Side-chain swaps in a minibinder against a Hint domain protein

The target is a Hedgehog/Intein (Hint) domain-containing protein from Litoreibacter, possibly one domain of a longer chain. Its site comprises the N-terminal strand, the following helix and a long loop beyond.

Target sequence: MKHVALTIDGREALLGHVEKFQTMALRANGRVANDDDILPSFANIDDLPEAPANTGMMADTRVATPNGPRRIDELSAGDHVLDAEGRTATVRHVLTTDAPRNAFMLRAPYFGLDHDIVAAPDQRIVVTSDIAEYLFGEETVIMPVWALSDGRRVGHYETRKSDRMYQLQLDTPAPLAIGRCAVSALYKDGATQGRVLSDEEARCFATEHRSGYHN

The starting minibinder has 63 residues: SLPTYIIEVIFKKIGKDEVMVSIYTILDGNIIAPLILILSDEESDEFAEETEREFGVKVEDVN

Modelled complex:
């Protein structure tokens, strides 16, 4: 038996390697043993998760499940979790990355949280806010946690070198439930359910949020 | 940091002039997106050599 392993950083590099292996397989003119293929191709390659940079939550984040809250670092592919509407979703993948040094602590009970969580700056959550209604004509929007930083409800958190950020890829584009807080998870094709603010809109929100004192 | 993927390529002799070449994509210990081929002995050797050349790696014997 012969073996080789390739370590690949990032989805774009992975897809480049996958394309190369598919080309090599076509030239080999062998028969494909996958159930899905008339031509050599990777099964389910279009379902591969893509994790945006600086996203995720720390290991002790408790995710709502049908059997009660569970630590995100204790979940595996095939486990069941609750979406923000209380429906059961299946975990497709659990992704981990090195934690960025500069993260944010979101304090319970704000945003519907049932416990304090630490999230990477670009981790998105669903926010209902009079500021969003004023700026965008929509009171319920999705934004990165850095835009919520106010030193009170959301403060800076310095991670350690050993800390990891966790994300879930689900079988639904719906947000994940952490208590009653809706937190963006991953879905194939990058689809997201809801009104996602652009970086420019998030900066506008952050400016008003820091200058204002109402929820 | 970007997510880290592993592509694992396994060559297993399964019969006379038949080598099963299994190409797994692995994320966090979970196998995703497998590609499985049945090649001749010669085709499998050429595939291994091309893998080494293309990606700058060495295909090793494993027991």

All structures and binding outcomes are computed, and none has been tested experimentally. Each variant is compared with the parent sequence, the best design so far, and its swaps carry forward only if it improves on that parent. Residues belong to the binder unless assigned to the target.

The binder is first changed by P3R+I7F, and predicted binding is impaired. In the parent, P3 forms a backbone hydrogen bond with target G10, and I7 sits among target L6, I8, L14 and F21. Phenylalanine may crowd this pocket, but the variant cannot be placed reliably.

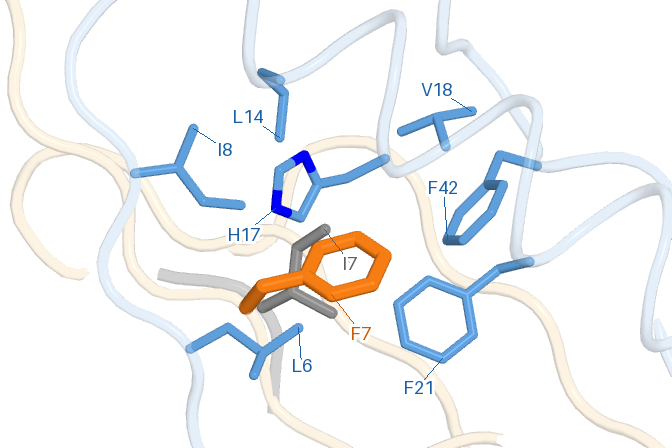
I7F overlaid on the parent pose, with the old side chain gray, the new one orange and target residues, including L6, L14 and F21, blue. Throughout, dashed lines are the polar contacts of just the one model drawn; the description keeps to bonds found in a majority of the models.

With A33K+V62T, modeled binding worsens. A33 originally meets target F42 and I45, while V62 lies against target M1. Both swaps bring polarity to nonpolar contacts, a plausible cost, although the new arrangement is uncertain.

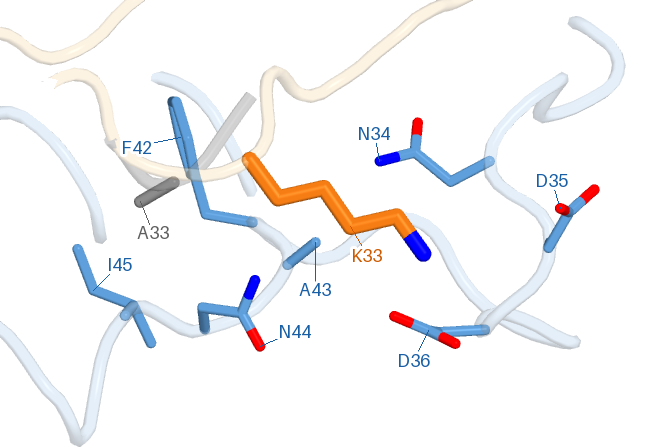
A33K overlaid on the parent pose near target F42 and I45.

Predicted affinity after L37E+E43D is reduced. L37 covers target A25 and V32, whereas E43 only grazes target A28 and N29. No dependable pose emerges, but burying a carboxylate at position 37 seems the likelier problem.

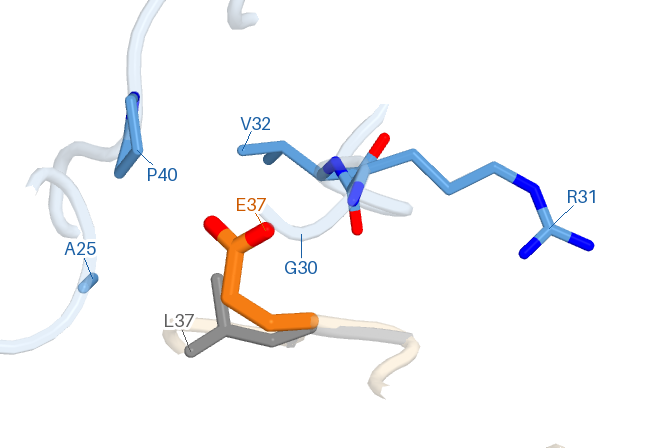
L37E overlaid on the parent pose near target A25 and V32.

The F47V+V59I variant is predicted to perform far worse than the parent sequence. F47, on the binder's helix, rests against target F21 and M24, and V59 against target K2 and V4. Losing the ring may leave a gap between helices, though the variant's placement is unresolved.

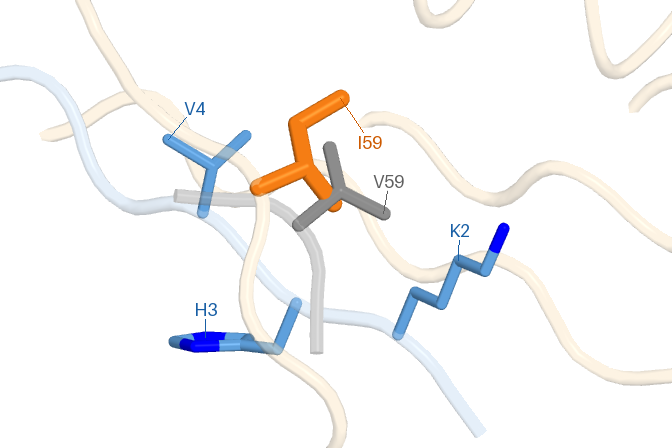
V59I beside target K2, H3 and V4.

With P34S+T51I in place, the binder is expected to outbind the parent sequence, and both swaps carry forward. Unlike proline, serine offers a backbone NH and a hydroxyl. On the third strand, S34 trades contact with target A43 for backbone hydrogen bonds to target P40 and F42 and a side-chain bond to target N34. On the helix, I51 keeps target F21 and also reaches target M24. Either change could supply the gain.

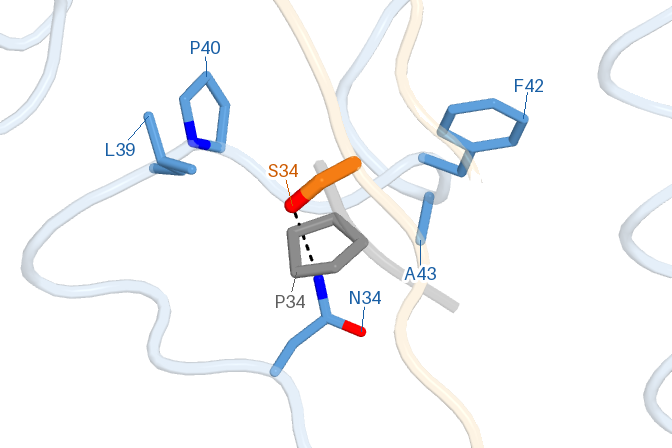
P34S among target N34, P40, F42 and A43.

A33F+I51R leaves a far weaker binder in the prediction, with no trustworthy pose. A33 had fitted against target F42, and I51 against target F21 and M24. Both lysine and phenylalanine may be too large for position 33, although charge at position 51 could also explain this loss.

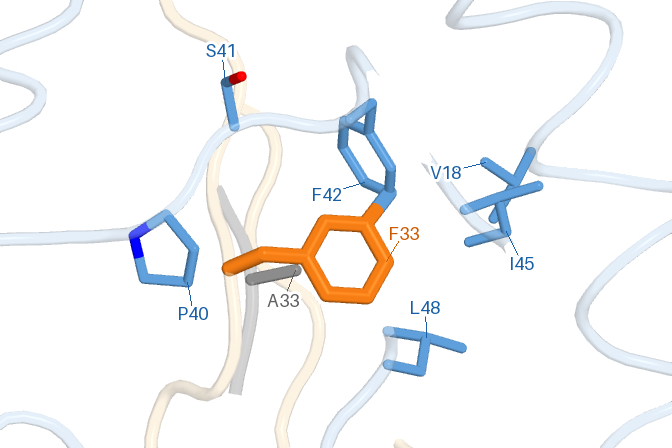
A33F near target F42, I45 and L48.

Changing the binder by L2K+S34P impairs predicted binding. K2 loses leucine's contacts with target D9 and G10, and the restored proline holds none of serine's hydrogen bonds. This supports a role for S34 without isolating it.

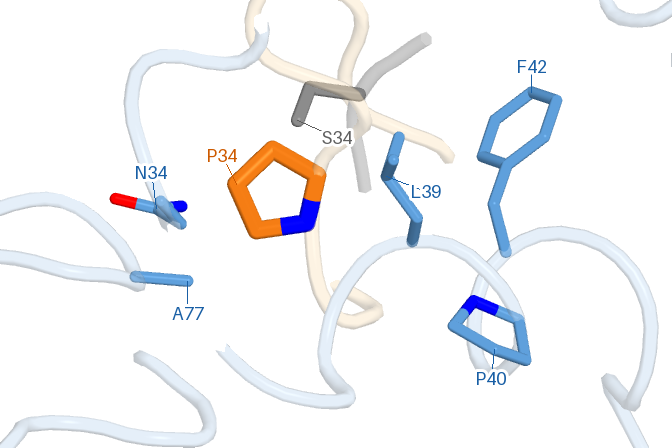
S34P beside target N34, P40 and F42.

For L39K+F55L, computed binding worsens greatly. K39 gains a hydrogen bond to the backbone of target A25, where leucine only skimmed target A28 and G30. L55 retains target L6 and F21 but loses target H17 and K20, and the salt bridge from E54 to target K20 disappears. The aromatic ring probably covers this helix face better.

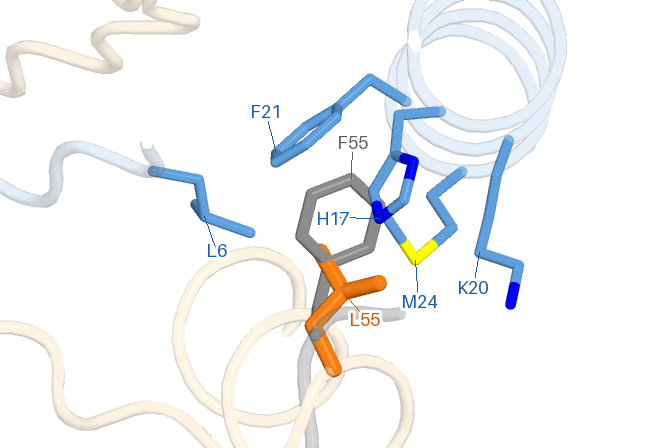
F55L against target L6, H17, K20 and F21.

Expected affinity after L2F+E50M is essentially unchanged. F2 gives up target D9 and only brushes target G10. M50 stays against target M24 but forfeits the salt bridge to target R27, suggesting that this charge pair contributes little.

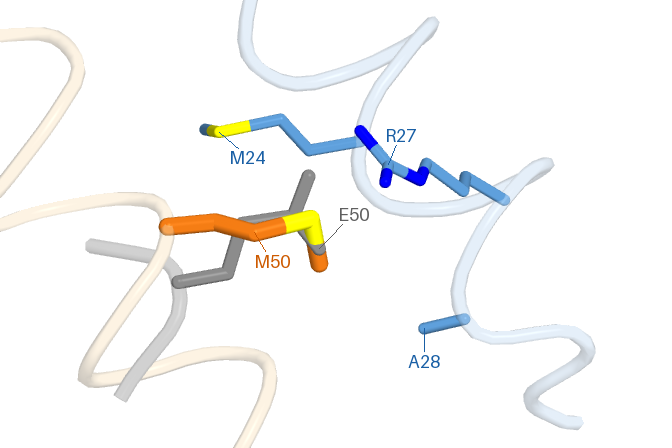
E50M beside target M24 and R27.

The V9I+E54I variant is modeled as performing on par with the parent sequence. I9 preserves valine's contacts with target V4 and F21. I54 exchanges a salt bridge with target K20 for nonpolar contact with target M24, perhaps an even trade.

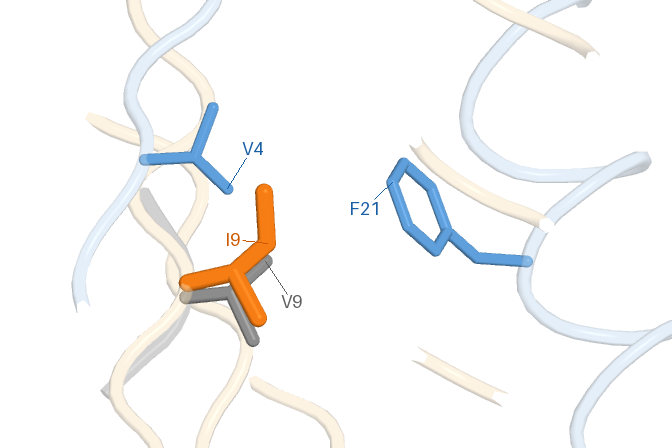
V9I against target V4 and F21.

Carrying K12L+E43Q, the binder is predicted to outbind the parent sequence, and both swaps are kept. K12, on the first strand, had no stable partner, whereas L12 lies against target T207 and E208 in the C-terminal helix. Q43 turns a glancing contact into a hydrogen bond with the backbone of target A28, plausibly because an amide can donate where a carboxylate cannot. Their separate contributions are unknown.

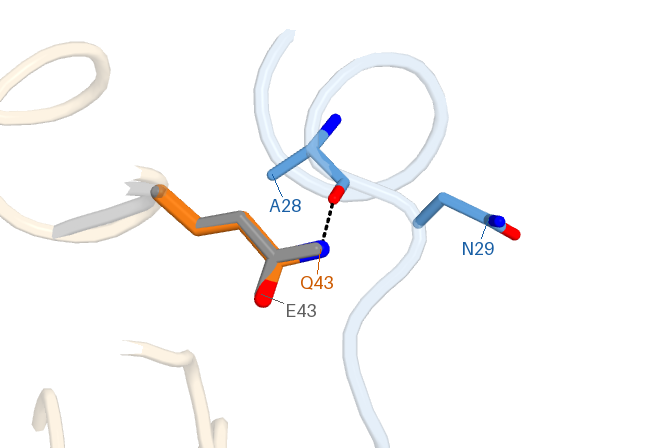
E43Q near target A28 and N29, with the parent overlaid on the new pose.

T4M+I23F leaves the binder far weaker in the model. M4 touches target T7 instead of hydrogen bonding to target D9. F23 keeps isoleucine's partners, target F21 and F42, but I7 loses its side-chain contact with target L6, and S34 its side-chain bonds to target N34 and P40. Extra bulk at the center may displace neighboring contacts.

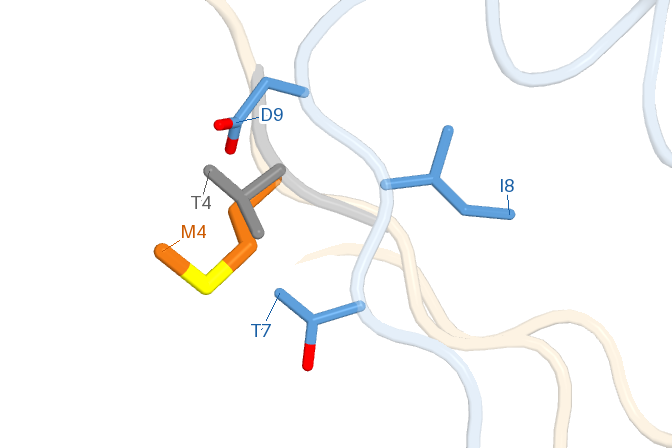
T4M near target T7 and D9, with the parent overlaid on the new pose.

When the binder is changed by Y5W+I10E, predicted binding suffers. W5 keeps target L14 but shifts from target G10 and R11 toward target I8 and L48, while L2 and P3 disengage. E10 loses isoleucine's contacts with target M1 and T207, a patch that may suit a nonpolar group better.

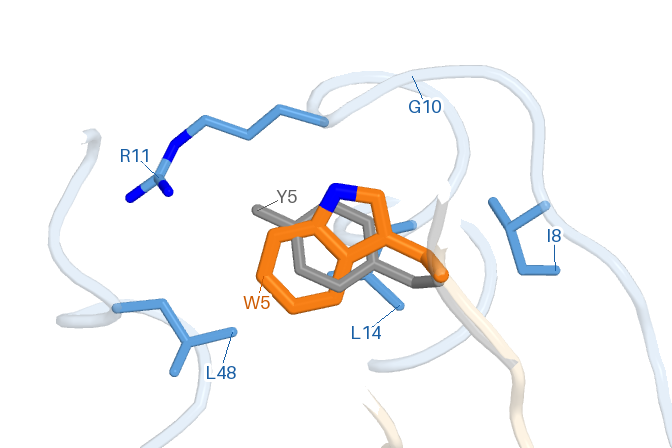
Y5W among target I8, R11, L14 and L48, with the parent overlaid on the new pose.

Under I7M+I32L, modeled binding holds. M7 exchanges target I8 and L14 for target V18 within the same pocket, and L32 moves from target P49 to target L48. Flexible methionine may adapt where a rigid ring could not.

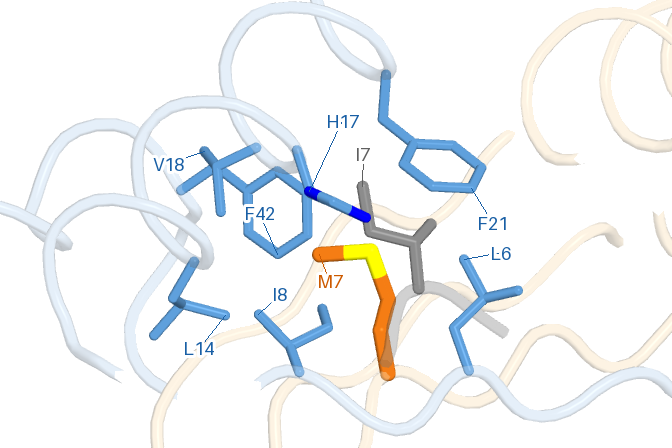
I7M among target L6, H17, V18 and F21.

Predicted affinity after K16P+T25V is improved, and this variant becomes the parent. Valine replaces threonine's hydroxyl with a methyl on the second strand, keeping target L14 and adding target F42 and I45. That hydrophobic fit is a plausible cause. Position 16 has no lasting target contact before or after, although proline might help by stiffening its loop.

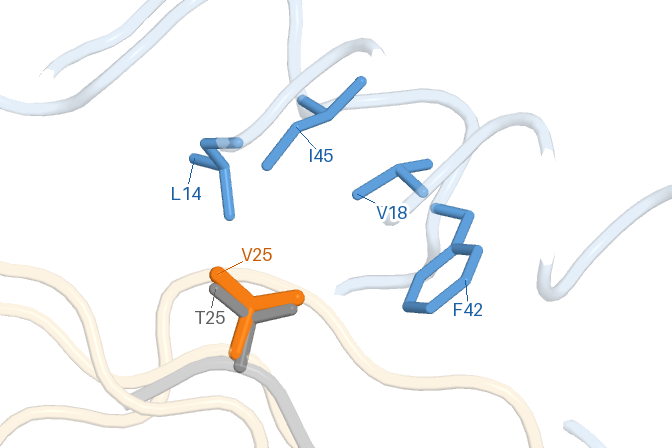
T25V among target L14, F42 and I45.

I14L+D28F makes the design a far weaker predicted binder. In the parent, I14 touches target S211 and the loop residue D28 has no consistent partner. The variant has no reliable placement, and these contacts do not explain so large a loss.

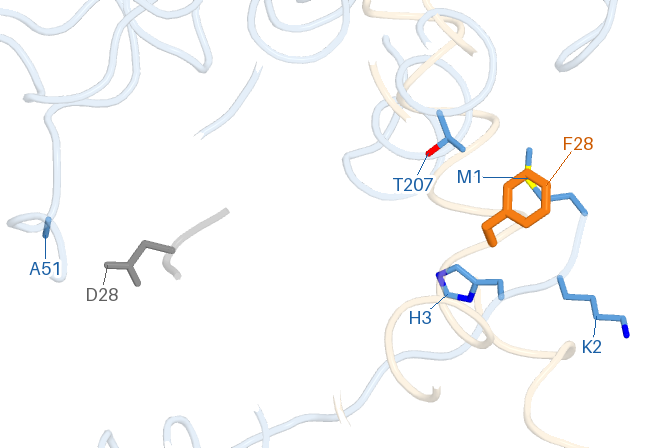
D28F overlaid on the parent pose, with target M1, H3 and T207.

Changing the binder by L2I+L27I has about no net effect on computed binding. I27 reaches target L14 and L48, where leucine only grazed target P49. Meanwhile, positions 2 to 4 release target D9 and G10, so gains and losses may cancel.

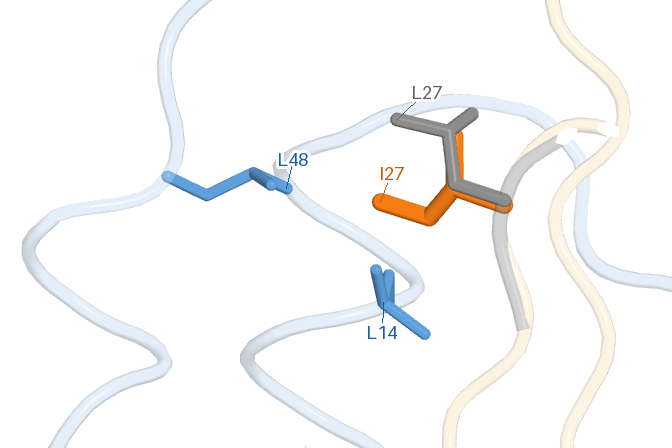
L27I near target L14 and L48, with the parent overlaid on the new pose.

The best design overall carries K12L+K16P+T25V+P34S+E43Q+T51I. It is predicted to bind far better than the start, and its interface is modeled with confidence.

Final sequence: SLPTYIIEVIFLKIGPDEVMVSIYVILDGNIIASLILILSDEQSDEFAEEIEREFGVKVEDVN

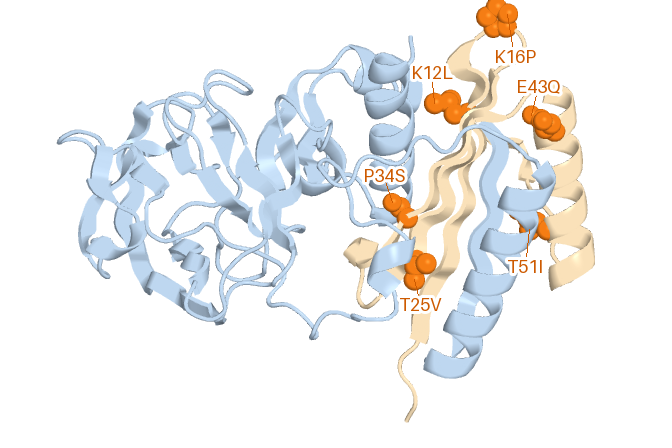
The final complex, with the target pale blue, the binder pale orange and side chains that differ from the start as orange spheres.

Against this target, the predictions favor backbone pairing on both sides of a hydrophobic center. Binder positions 5, 7, 9 and 11 pair with the target's N-terminal strand, and positions 34, 36 and 38 with its long loop. Between them, medium-sized nonpolar side chains at 7, 9, 23, 25 and 51 cover target L14, F21, M24 and F42, supported by a small A33, an aliphatic L37 and aromatic F47 and F55. The favored periphery has serine at 34, a hydrogen-bond donor at 43 and nonpolar residues at 10 and 12 facing the target's C-terminal helix. Positions 2, 50 and 54 appear more permissive.

Because the swaps come in pairs, each single-position preference remains an inference. Within that limit, the predictions argue against added bulk at 23 or 33, a rigid ring at 7, proline at 34, charge at 10, 37 or 51, and smaller side chains at 47 or 55.